# Tuning an antibody against a Sphingomonas peptidase inhibitor

The starting design is an antibody Fv modelled against a peptidase inhibitor I78 family protein from Sphingomonas. Every structure and outcome here is computed, with nothing measured in a lab.

Target: MKLILGTSLPLLLLSACAMDGPPQRPGPPRACNADPAQQFIGRPGSARTVASAKRRAGARTVRRITPGMMVTMDFRADRLNVYVDAQGRVERLSCG

Starting design: VH: QVQLQESGPGLVKPSETLSLTCTVSGFLSRGDFFHWVRQAPGKGLEWLGVITYGGNTAYNTPFTSRLTISVDTSKNQFSLKLSSVTAADTAVYYCARSFSGSGFHWGQGTLVTVSS VL: EIVLTQSPDFQSVTPKEKVTITCRASQSVDKNLHWYQQKPDQSPKLLIKHATTLESGIPSRFSGSGSGTDFTLTINSLEAEDAATYYCQQGLEAPFTFGQGTKLEIK

The two are predicted to dock like this:
Amino acid sequence: MKLILGTSLPLLLLSACAMDGPPQRPGPPRACNADPAQQFIGRPGSARTVASAKRRAGARTVRRITPGMMVTMDFRADRLNVYVDAQGRVERLSCG
Amino acid sequence: QVQLQESGPGLVKPSETLSLTCTVSGFLSRGDFFHWVRQAPGKGLEWLGVITYGGNTAYNTPFTSRLTISVDTSKNQFSLKLSSVTAADTAVYYCARSFSGSGFHWGQGTLVTVSS
Amino acid sequence: EIVLTQSPDFQSVTPKEKVTITCRASQSVDKNLHWYQQKPDQSPKLLIKHATTLESGIPSRFSGSGSGTDFTLTINSLEAEDAATYYCQQGLEAPFTFGQGTKLEIK
């Protein structure tokens, strides 16, 4: 159920067809910051939670890491790592 | 507003361990990466390794067996240990901070000479 | 490992002239390319981040362009204090490698 109200923006937004519906413009290059994502610690590490954490961190990519999981040893500046515990709850988030 | 200051001995004997500390002032973020970079006299910049606020590391391949980077968040410090040094390890050592994929902000650098 | 190759290695330039320095990456780094200025006996100073974004406090005569593998640092109307060595650096993945440097002298 999605109700989309028309824009109430000022006259400088008269090009409503270009402003209200289109996908976001590409922003500046992303920089992963795990601070805004710390709010997810303790939550179930569901796909929705992982996607929300990625967005809040500003990361281009994300990986969900379980105990004992083998992951690549690379270090990427634009990636969020979401570590989950044995019960699948988010226990730690870091960029890299 | 974040400032970085290297400290440690300026002279190290061959085969011993080079040990440096970087003290970070100002606000820290969990998006911060802390790096060590060195520059041999008259040479270019050589990236050594990185540590995250949470302690995850990556090291440049030639140093994986000799280099340890650690962080003490209670003191806002991160450190470098480079074992089994030789004259080839003589360089100015810099600590640096980056906000994730942003560029580096550098400390003043400290010259370490490896000599008998 | 991503190799960065700068050109030229050295350039002697008259004040007020436009200077360009190039940096080529061995594989795409998208916009994760940064430029530094290093004067003798000083730490490197960040000039340009993410290929095109001028760092706060850097004069507007400095600009950066490019994406992927080919990048350019431009100095419009060179000043005497711009004599330094310039480095590019990729910030995408470890090892966070540097170019070999470009030494810029003023005639």
């Amino acid at each position: 159920m999605k109700l989309i109200l028309g824009t109430s923006l000022p006259l400088l937004l008269l090009s409503a067809c270009a402003m209200d519906g289109p996908p976001q413009r590409p922003g500046p290059p992303r920089a992963c910051n795990a601070d805004p994502a710390q709010q997810f610690i303790g939550r179930p590490g569901s796909a929705r939670t992982v996607a929300s954490a990625k967005r809040r961190a500003g990361a281009r990519t994300v990986r969900r890491i379980t105990p004992g999981m083998m992951v690549t040893m690379d270090f990427r500046a634009d990636r969020l790592n979401v570590y989950v515990d044995a019960q699948g709850r988010v226990e730690r988030l870091s960029c890299g | 507003q974040v400032q970085l200051q290297e400290s440690g001995p300026g002279l190290v004997k061959p085969s011993e361990t080079l040990s440096l500390t970087c003290t970070v002032s100002g606000f820290l973020s969990r998006g911060d990466f802390f790096h060590w970079v060195r520059q041999a006299p008259g040479k270019g910049l050589e990236w050594l390794g990185v540590i995250t606020y949470g302690g995850n590391t990556a090291y440049n391949t030639p140093f994986t067996s000799r280099l340890t980077i650690s962080v003490d968040t209670s003191k806002n410090q991160f450190s470098l240990k480079l074992s089994s040094v030789t004259a080839a390890d003589t360089a100015v050592y810099y600590c640096a901070r980056s906000f994730s994929g942003s560029g580096f902000h550098w400390g003043q650098g400290t010259l370490v000479t490896v000599s008998s | 490992e991503i190799v960065l190759t700068q050109s030229p290695d050295f350039q002697s330039v008259t004040p007020k002239e436009k200077v360009t320095i190039t940096c080529r990456a061995s594989q795409s780094v998208d916009k994760n390319l940064h430029w530094y200025q290093q004067k003798p006996d000083q730490s490197p100073k960040l000039l340009i981040k993410h290929a095109t974004t001028l760092e706060s406090g850097i004069p507007s005569r400095f600009s950066g362009s490019g994406s992927g593998t080919d990048f350019t640092l431009t100095i419009n109307s060179l000043e005497a204090e711009d004599a330094a060595t310039y480095y590019c650096q990729q910030g995408l993945e470890a090892p966070f490698t540097f170019g070999q440097g470009t030494k810029l002298e003023i005639k």

Numbering runs sequentially along each chain, without an antibody scheme. Target Phe75 sits among heavy-chain Phe33, Val50, Thr52 and Ala58 and light-chain Ala94 and Phe96. The CDR-H1 loop meets target Asn33 and Asp35, while CDR-L3 lies along target Phe75 to Ala77. Each trial is compared with the template, the best design so far.

## Heavy-chain Arg30Tyr

Arg30 in CDR-H1 forms a salt bridge with target Asp35 and touches Ala34 and Gln38. Is tyrosine affinity-enhancing, affinity-reducing or neutral?

Result: Affinity-reducing, by prediction. The variant has no reliable pose, but losing the charge pair is a likely cost.

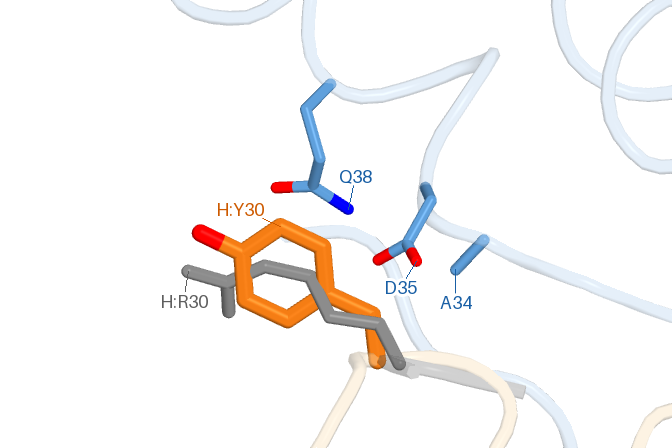
Heavy-chain Arg30Tyr overlaid on the template's pose, with the old side chain gray, the new one orange and target Ala34, Asp35 and Gln38 blue. In every panel, a dashed line is a polar contact in that particular model; the text counts only contacts that most of the models share.

## Light-chain Asn32Tyr

Asn32 in CDR-L1 makes no consistent target contact. What happens to binding with tyrosine here?

Result: Predicted binding improves, and the change joins the template. The ring rests on target Pro29 and the hydroxyl hydrogen-bonds to the backbone of target Arg30, so extra reach probably helps.

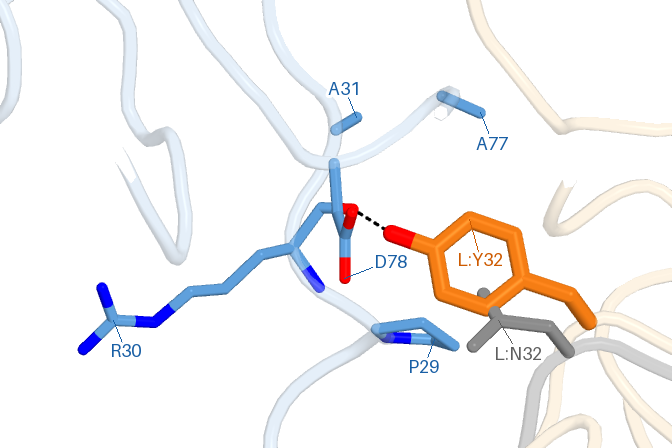
Light-chain Asn32Tyr with target Pro29, Arg30 and Asp78.

## Heavy-chain Thr52Arg/Phe99Tyr

Thr52 in CDR-H2 touches target Phe75, and Phe99 in CDR-H3 lies against target Ala31 and Asn33. How does this pair change affinity?

Result: It is predicted to lower it sharply. No clear binding mode emerges. Arginine may crowd target Phe75, but neither change is tested alone.

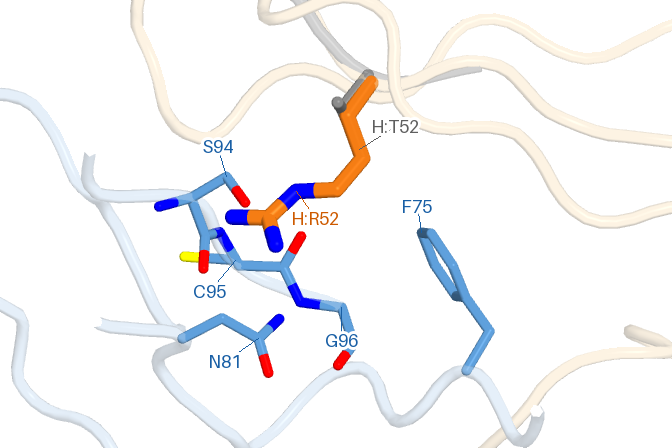
Heavy-chain Thr52Arg overlaid on the template's pose, with target Phe75, Ser94 and Cys95.

## Heavy-chain Gly54Met

Gly54 in CDR-H2 only grazes target Arg92. Is methionine a favourable change?

Result: No, it is predicted to be strongly unfavourable. The antibody's placement becomes uncertain. A long, greasy side chain may be a poor match for the polar surface at target Arg92 and Ser94.

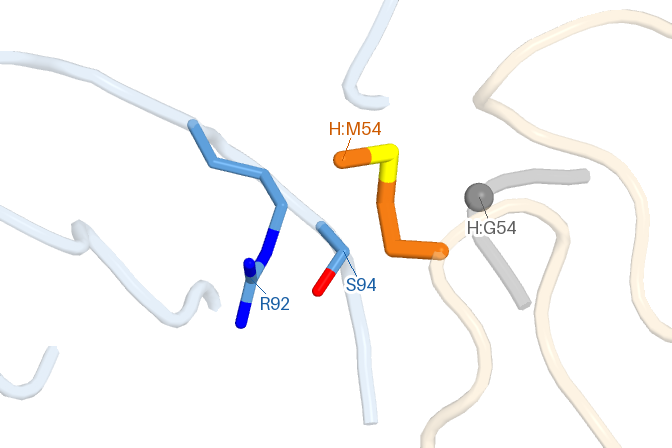
Heavy-chain Gly54Met with target Arg92 and Ser94.

## Light-chain Lys31Asn

Lys31 in CDR-L1 leans on target Pro29. Does asparagine compromise recognition?

Result: No, predicted recognition is about the same, and the template keeps lysine. Both this position and light-chain Tyr32 lose touch with target Pro29, suggesting that this packing matters little.

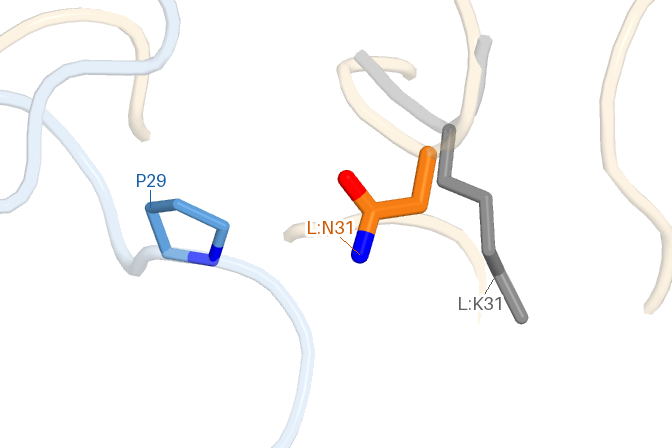
Light-chain Lys31Asn with target Pro29.

## Heavy-chain Ser100Asp

Ser100 in CDR-H3 touches target Ala31 and hydrogen-bonds to the backbone of Cys32 and Ala77. Does aspartate enhance affinity, reduce it or neither?

Result: It reduces predicted affinity, leaving no dependable pose. Serine can donate a hydrogen bond to a backbone carbonyl, which a charged aspartate would probably repel.

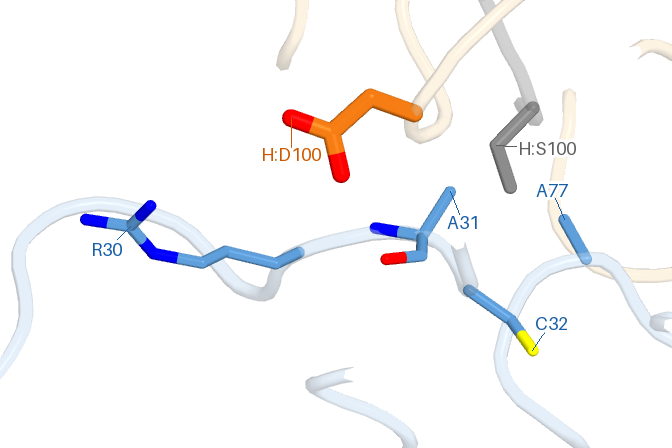
Heavy-chain Ser100Asp with target Ala31, Cys32 and Ala77.

## Heavy-chain Phe33Tyr

Phe33 in CDR-H1 nestles against target Phe75, Ala77 and Cys95. What happens to binding when its ring gains a hydroxyl?

Result: Predicted binding deteriorates badly. The complex is too uncertain to inspect, but this snug site may offer the hydroxyl neither room nor a partner.

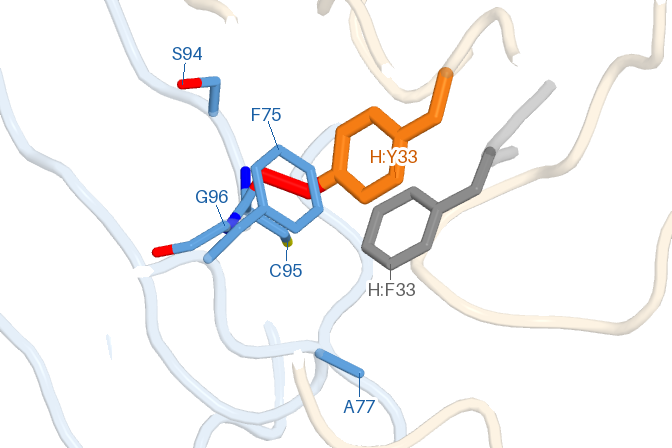
Heavy-chain Phe33Tyr with target Phe75, Ala77 and Cys95.

## Heavy-chain Gly54Asp

Gly54 still makes only glancing contact with target Arg92. How does aspartate change affinity?

Result: It raises predicted affinity and is carried forward. Asp54 forms a salt bridge with target Arg92 and a hydrogen bond with Ser94. Heavy-chain Thr52 and Asn56 also gain hydrogen bonds, to target Ser94 and the Cys95 backbone respectively. Given methionine's outcome, the benefit probably comes from matching charge and polarity more than from filling space.

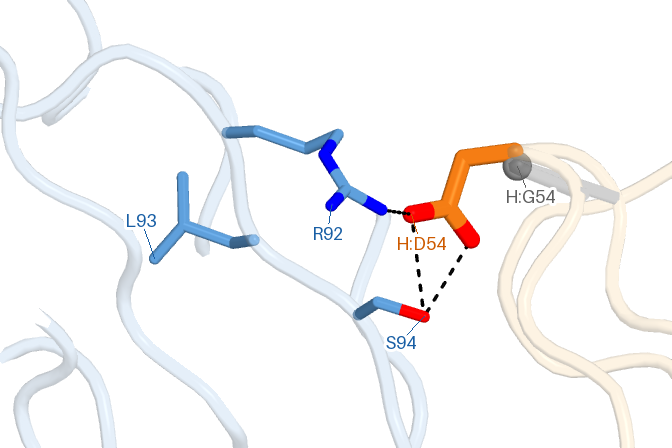
Heavy-chain Gly54Asp with target Arg92 and Ser94.

## Heavy-chain Arg30Tyr/light-chain Phe96Asp

Heavy-chain Arg30 engages target Ala34, Asp35 and Gln38, while light-chain Phe96 in CDR-L3 touches target Phe75. Is replacing both favourable?

Result: No, the prediction is strongly unfavourable, with no settled pose. Arg30Tyr already hurts alone on an earlier template, and a charge beside target Phe75 plausibly adds to the damage.

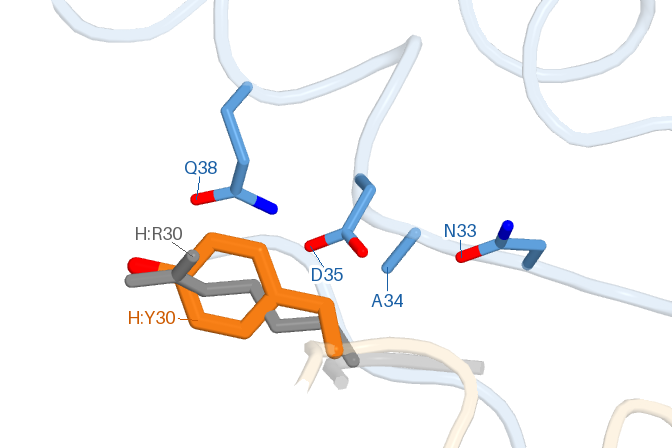
Heavy-chain Arg30Tyr overlaid on the template's pose, with target Ala34, Asp35 and Gln38.

## Heavy-chain Asn56Lys

Asn56 in CDR-H2 touches target Phe75 and hydrogen-bonds to the Cys95 backbone. Does lysine compromise recognition?

Result: Yes, predicted recognition suffers. Lysine contacts target Phe75 and Gly96 but gives up the hydrogen bond and approaches target Arg63, which probably repels it. Heavy-chain Arg30 and Thr52 also lose hydrogen bonds.

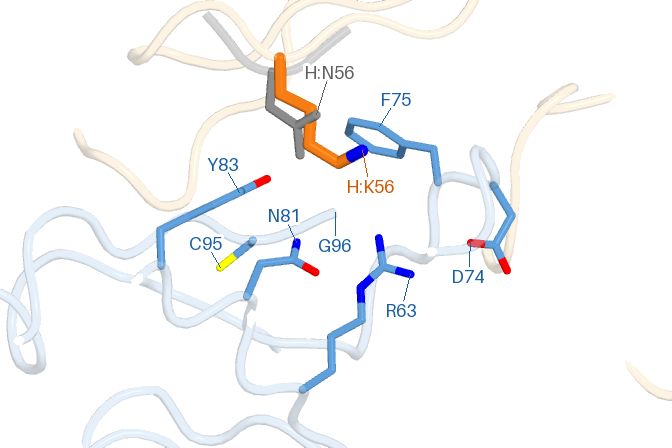
Heavy-chain Asn56Lys with target Arg63, Phe75, Cys95 and Gly96.

## Light-chain Tyr32Phe/Leu92Tyr

Tyr32 contacts target Pro29 and the Arg30 backbone, while Leu92 in CDR-L3 bonds backbone to backbone with target Ala77. Is the pair affinity-enhancing, affinity-reducing or neutral?

Result: Strongly affinity-reducing, as modelled. Phe32 keeps its packing but loses the hydrogen bond to target Arg30. Tyr92 retains its backbone bond and adds a hydrogen bond to target Arg76. The missing hydroxyl, the added bulk or both could be responsible.

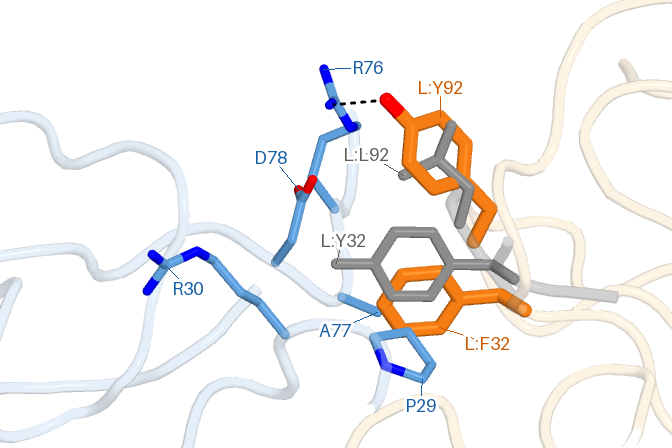
Light-chain Tyr32Phe/Leu92Tyr with target Pro29, Arg30, Arg76 and Ala77.

## Light-chain Ala94Val

Ala94 in CDR-L3 sits against target Phe75, and their backbones share a hydrogen bond. What happens to binding with valine?

Result: Predicted binding deteriorates sharply. Valine keeps both contacts and reaches target Asp74, but the heavy chain loses hydrogen bonds to target Gln38 and Ser94 and packing against Arg92. The branched side chain may nudge the wider interface out of alignment.

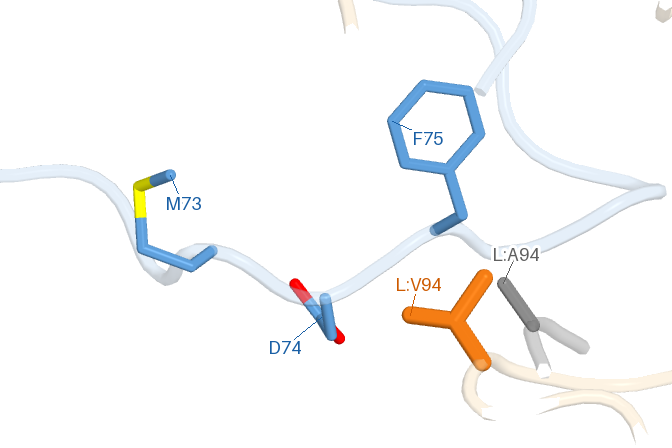
Light-chain Ala94Val with target Asp74 and Phe75.

## Heavy-chain Val50Gly

Val50 in CDR-H2 helps enclose target Phe75. How does removing its side chain change affinity?

Result: It greatly lowers predicted affinity. No trustworthy pose is available, but glycine presumably leaves a cavity beside the ring and loosens the backbone.

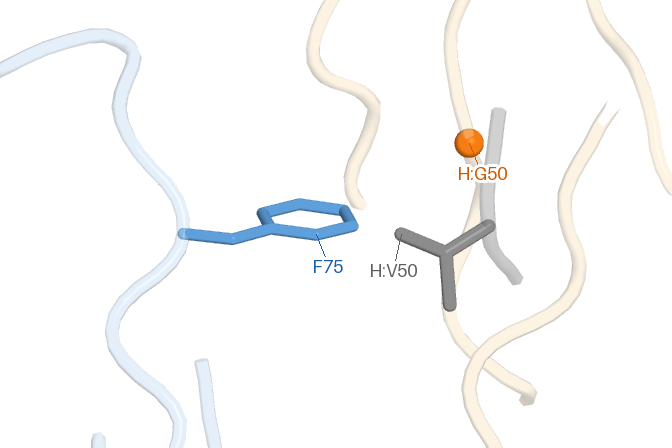
Heavy-chain Val50Gly with target Phe75.

## Heavy-chain Gly31Met

Gly31 in CDR-H1 hydrogen-bonds through its backbone to target Asn33. Is methionine favourable here?

Result: No, it is computed to be highly unfavourable, and the binding mode is unresolved. Methionine may crowd this polar patch without offering good hydrogen bonds in return.

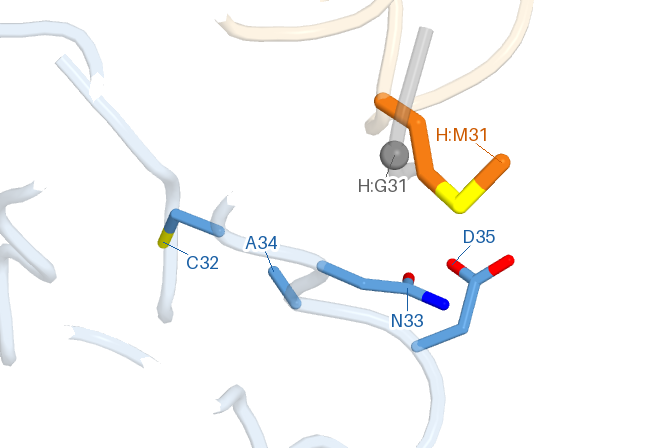
Heavy-chain Gly31Met with target Asn33, Ala34 and Asp35.

## Heavy-chain Ser29Asn

Ser29 in CDR-H1 hydrogen-bonds to target Asp35. Does asparagine compromise recognition?

Result: No, predicted recognition is essentially unaffected, and serine stays. Asparagine makes no lasting contact, and heavy-chain Arg30 loses interactions including its salt bridge. The contacts do not explain the level outcome, which cautions against valuing that arginine for its salt bridge alone.

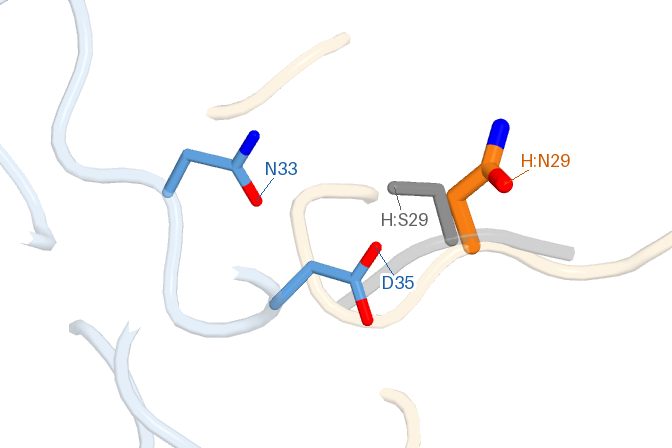
Heavy-chain Ser29Asn with target Asn33 and Asp35.

## Light-chain Leu92Gln

Leu92 holds target Ala77 only through its backbone. Does glutamine enhance affinity, reduce it or neither?

Result: It enhances predicted affinity and enters the template. The backbone bond persists, light-chain Tyr32 gains packing and a hydrogen bond with target Asp78, and light-chain Phe96 reaches target Ala77. Some heavy-chain hydrogen bonds disappear. Glutamine adds no contact itself, so the benefit may be indirect.

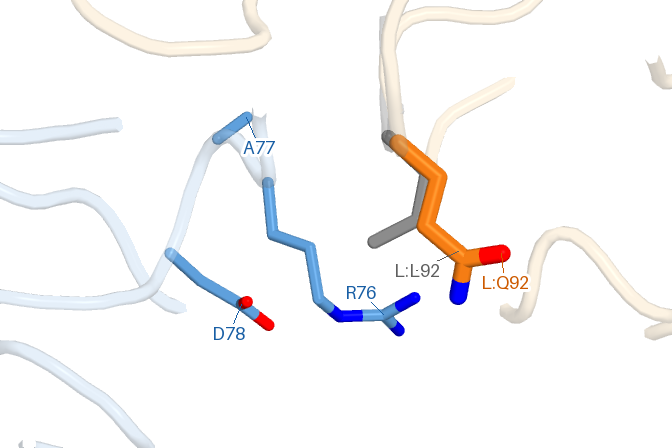
Light-chain Leu92Gln with target Arg76, Ala77 and Asp78.

## Light-chain Phe96Ser

Phe96 presses against target Phe75 and Ala77. What happens to binding with serine in its place?

Result: Predicted binding deteriorates severely, and the antibody cannot be placed reliably. Like aspartate earlier, serine probably removes a hydrophobic wall around target Phe75.

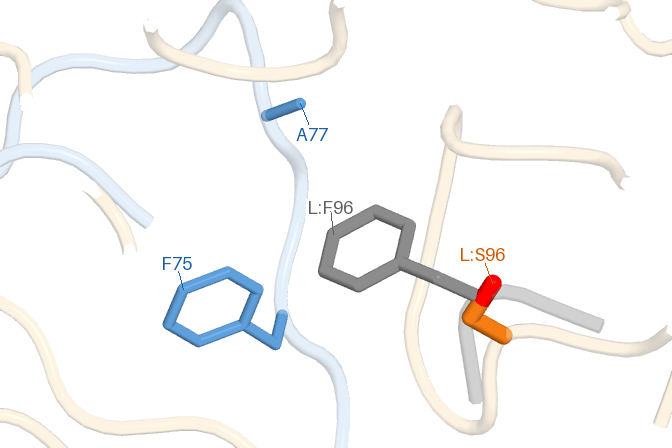
Light-chain Phe96Ser with target Phe75 and Ala77.

## Heavy-chain Gly31Asn/light-chain Lys31Asn

Heavy-chain Gly31 bonds to target Asn33 through its backbone, while light-chain Lys31 now has no stable contact. How does asparagine at both sites change affinity?

Result: It raises predicted affinity, and both changes are kept. Heavy-chain Asn31 rests against target Asn33 and hydrogen-bonds to it and to the Ala34 backbone. Light-chain Asn31 finds no steady partner.

The pose shifts, bringing heavy-chain Asn56 to target Tyr83 and light-chain His50 to target Ala31, while heavy-chain Arg30 loses its backbone hydrogen bonds. Since the light-chain change alone is neutral on an earlier template, the heavy-chain change is the likelier cause, supplying polar contacts that methionine cannot.

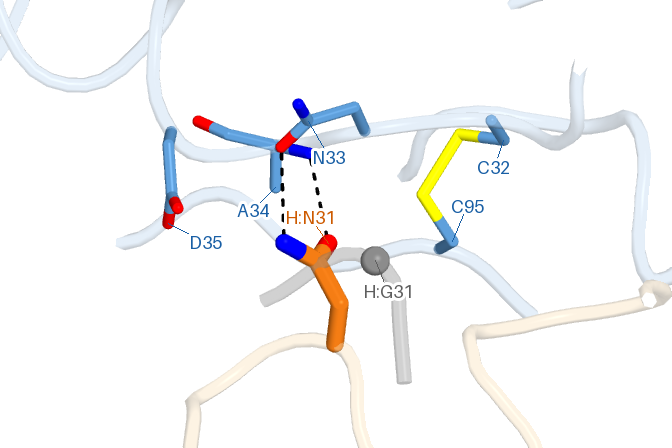
Heavy-chain Gly31Asn with target Asn33 and Ala34.

## The resulting design

The best design carries heavy-chain Gly31Asn/Gly54Asp and light-chain Lys31Asn/Asn32Tyr/Leu92Gln. It ranks far above the start in predicted binding, with a confidently modelled interface.

Final design: VH: QVQLQESGPGLVKPSETLSLTCTVSGFLSRNDFFHWVRQAPGKGLEWLGVITYDGNTAYNTPFTSRLTISVDTSKNQFSLKLSSVTAADTAVYYCARSFSGSGFHWGQGTLVTVSS VL: EIVLTQSPDFQSVTPKEKVTITCRASQSVDNYLHWYQQKPDQSPKLLIKHATTLESGIPSRFSGSGSGTDFTLTINSLEAEDAATYYCQQGQEAPFTFGQGTKLEIK

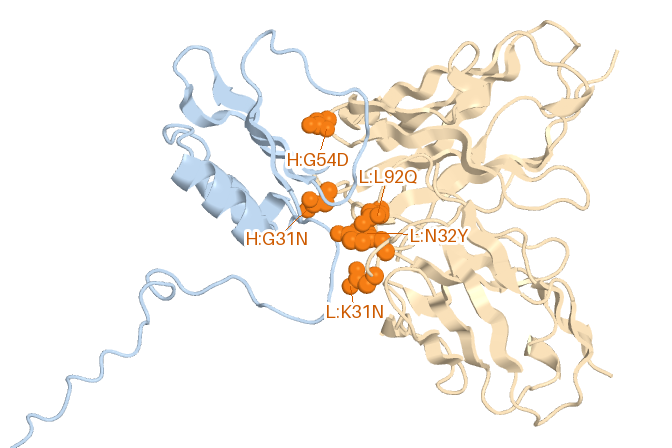
The whole final complex, with the target pale blue, the binder pale orange and side chains that differ from the start as orange spheres.

## What this target wants

The predictions favor a close-fitting, largely hydrophobic pocket for target Phe75, built from aromatic heavy-chain Phe33 and light-chain Phe96, with compact heavy-chain Val50, Thr52 and Ala58 and light-chain Ala94.

Around it, they favor matched polar side chains. On the heavy chain, Arg30 faces target Asp35, Asn31 meets target Asn33, Asp54 pairs with target Arg92, and uncharged Asn56 and Ser100 supply hydrogen bonds. On the light chain, Tyr32 reaches target Asp78, Glu93 pairs with target Arg76, and Gln92 keeps the backbone bond to target Ala77.

They disfavor adding bulk or charge to the pocket, or hollowing it out. On the heavy chain, they also disfavor tyrosine at 30, methionine at 31 or 54, lysine at 56 and aspartate at 100.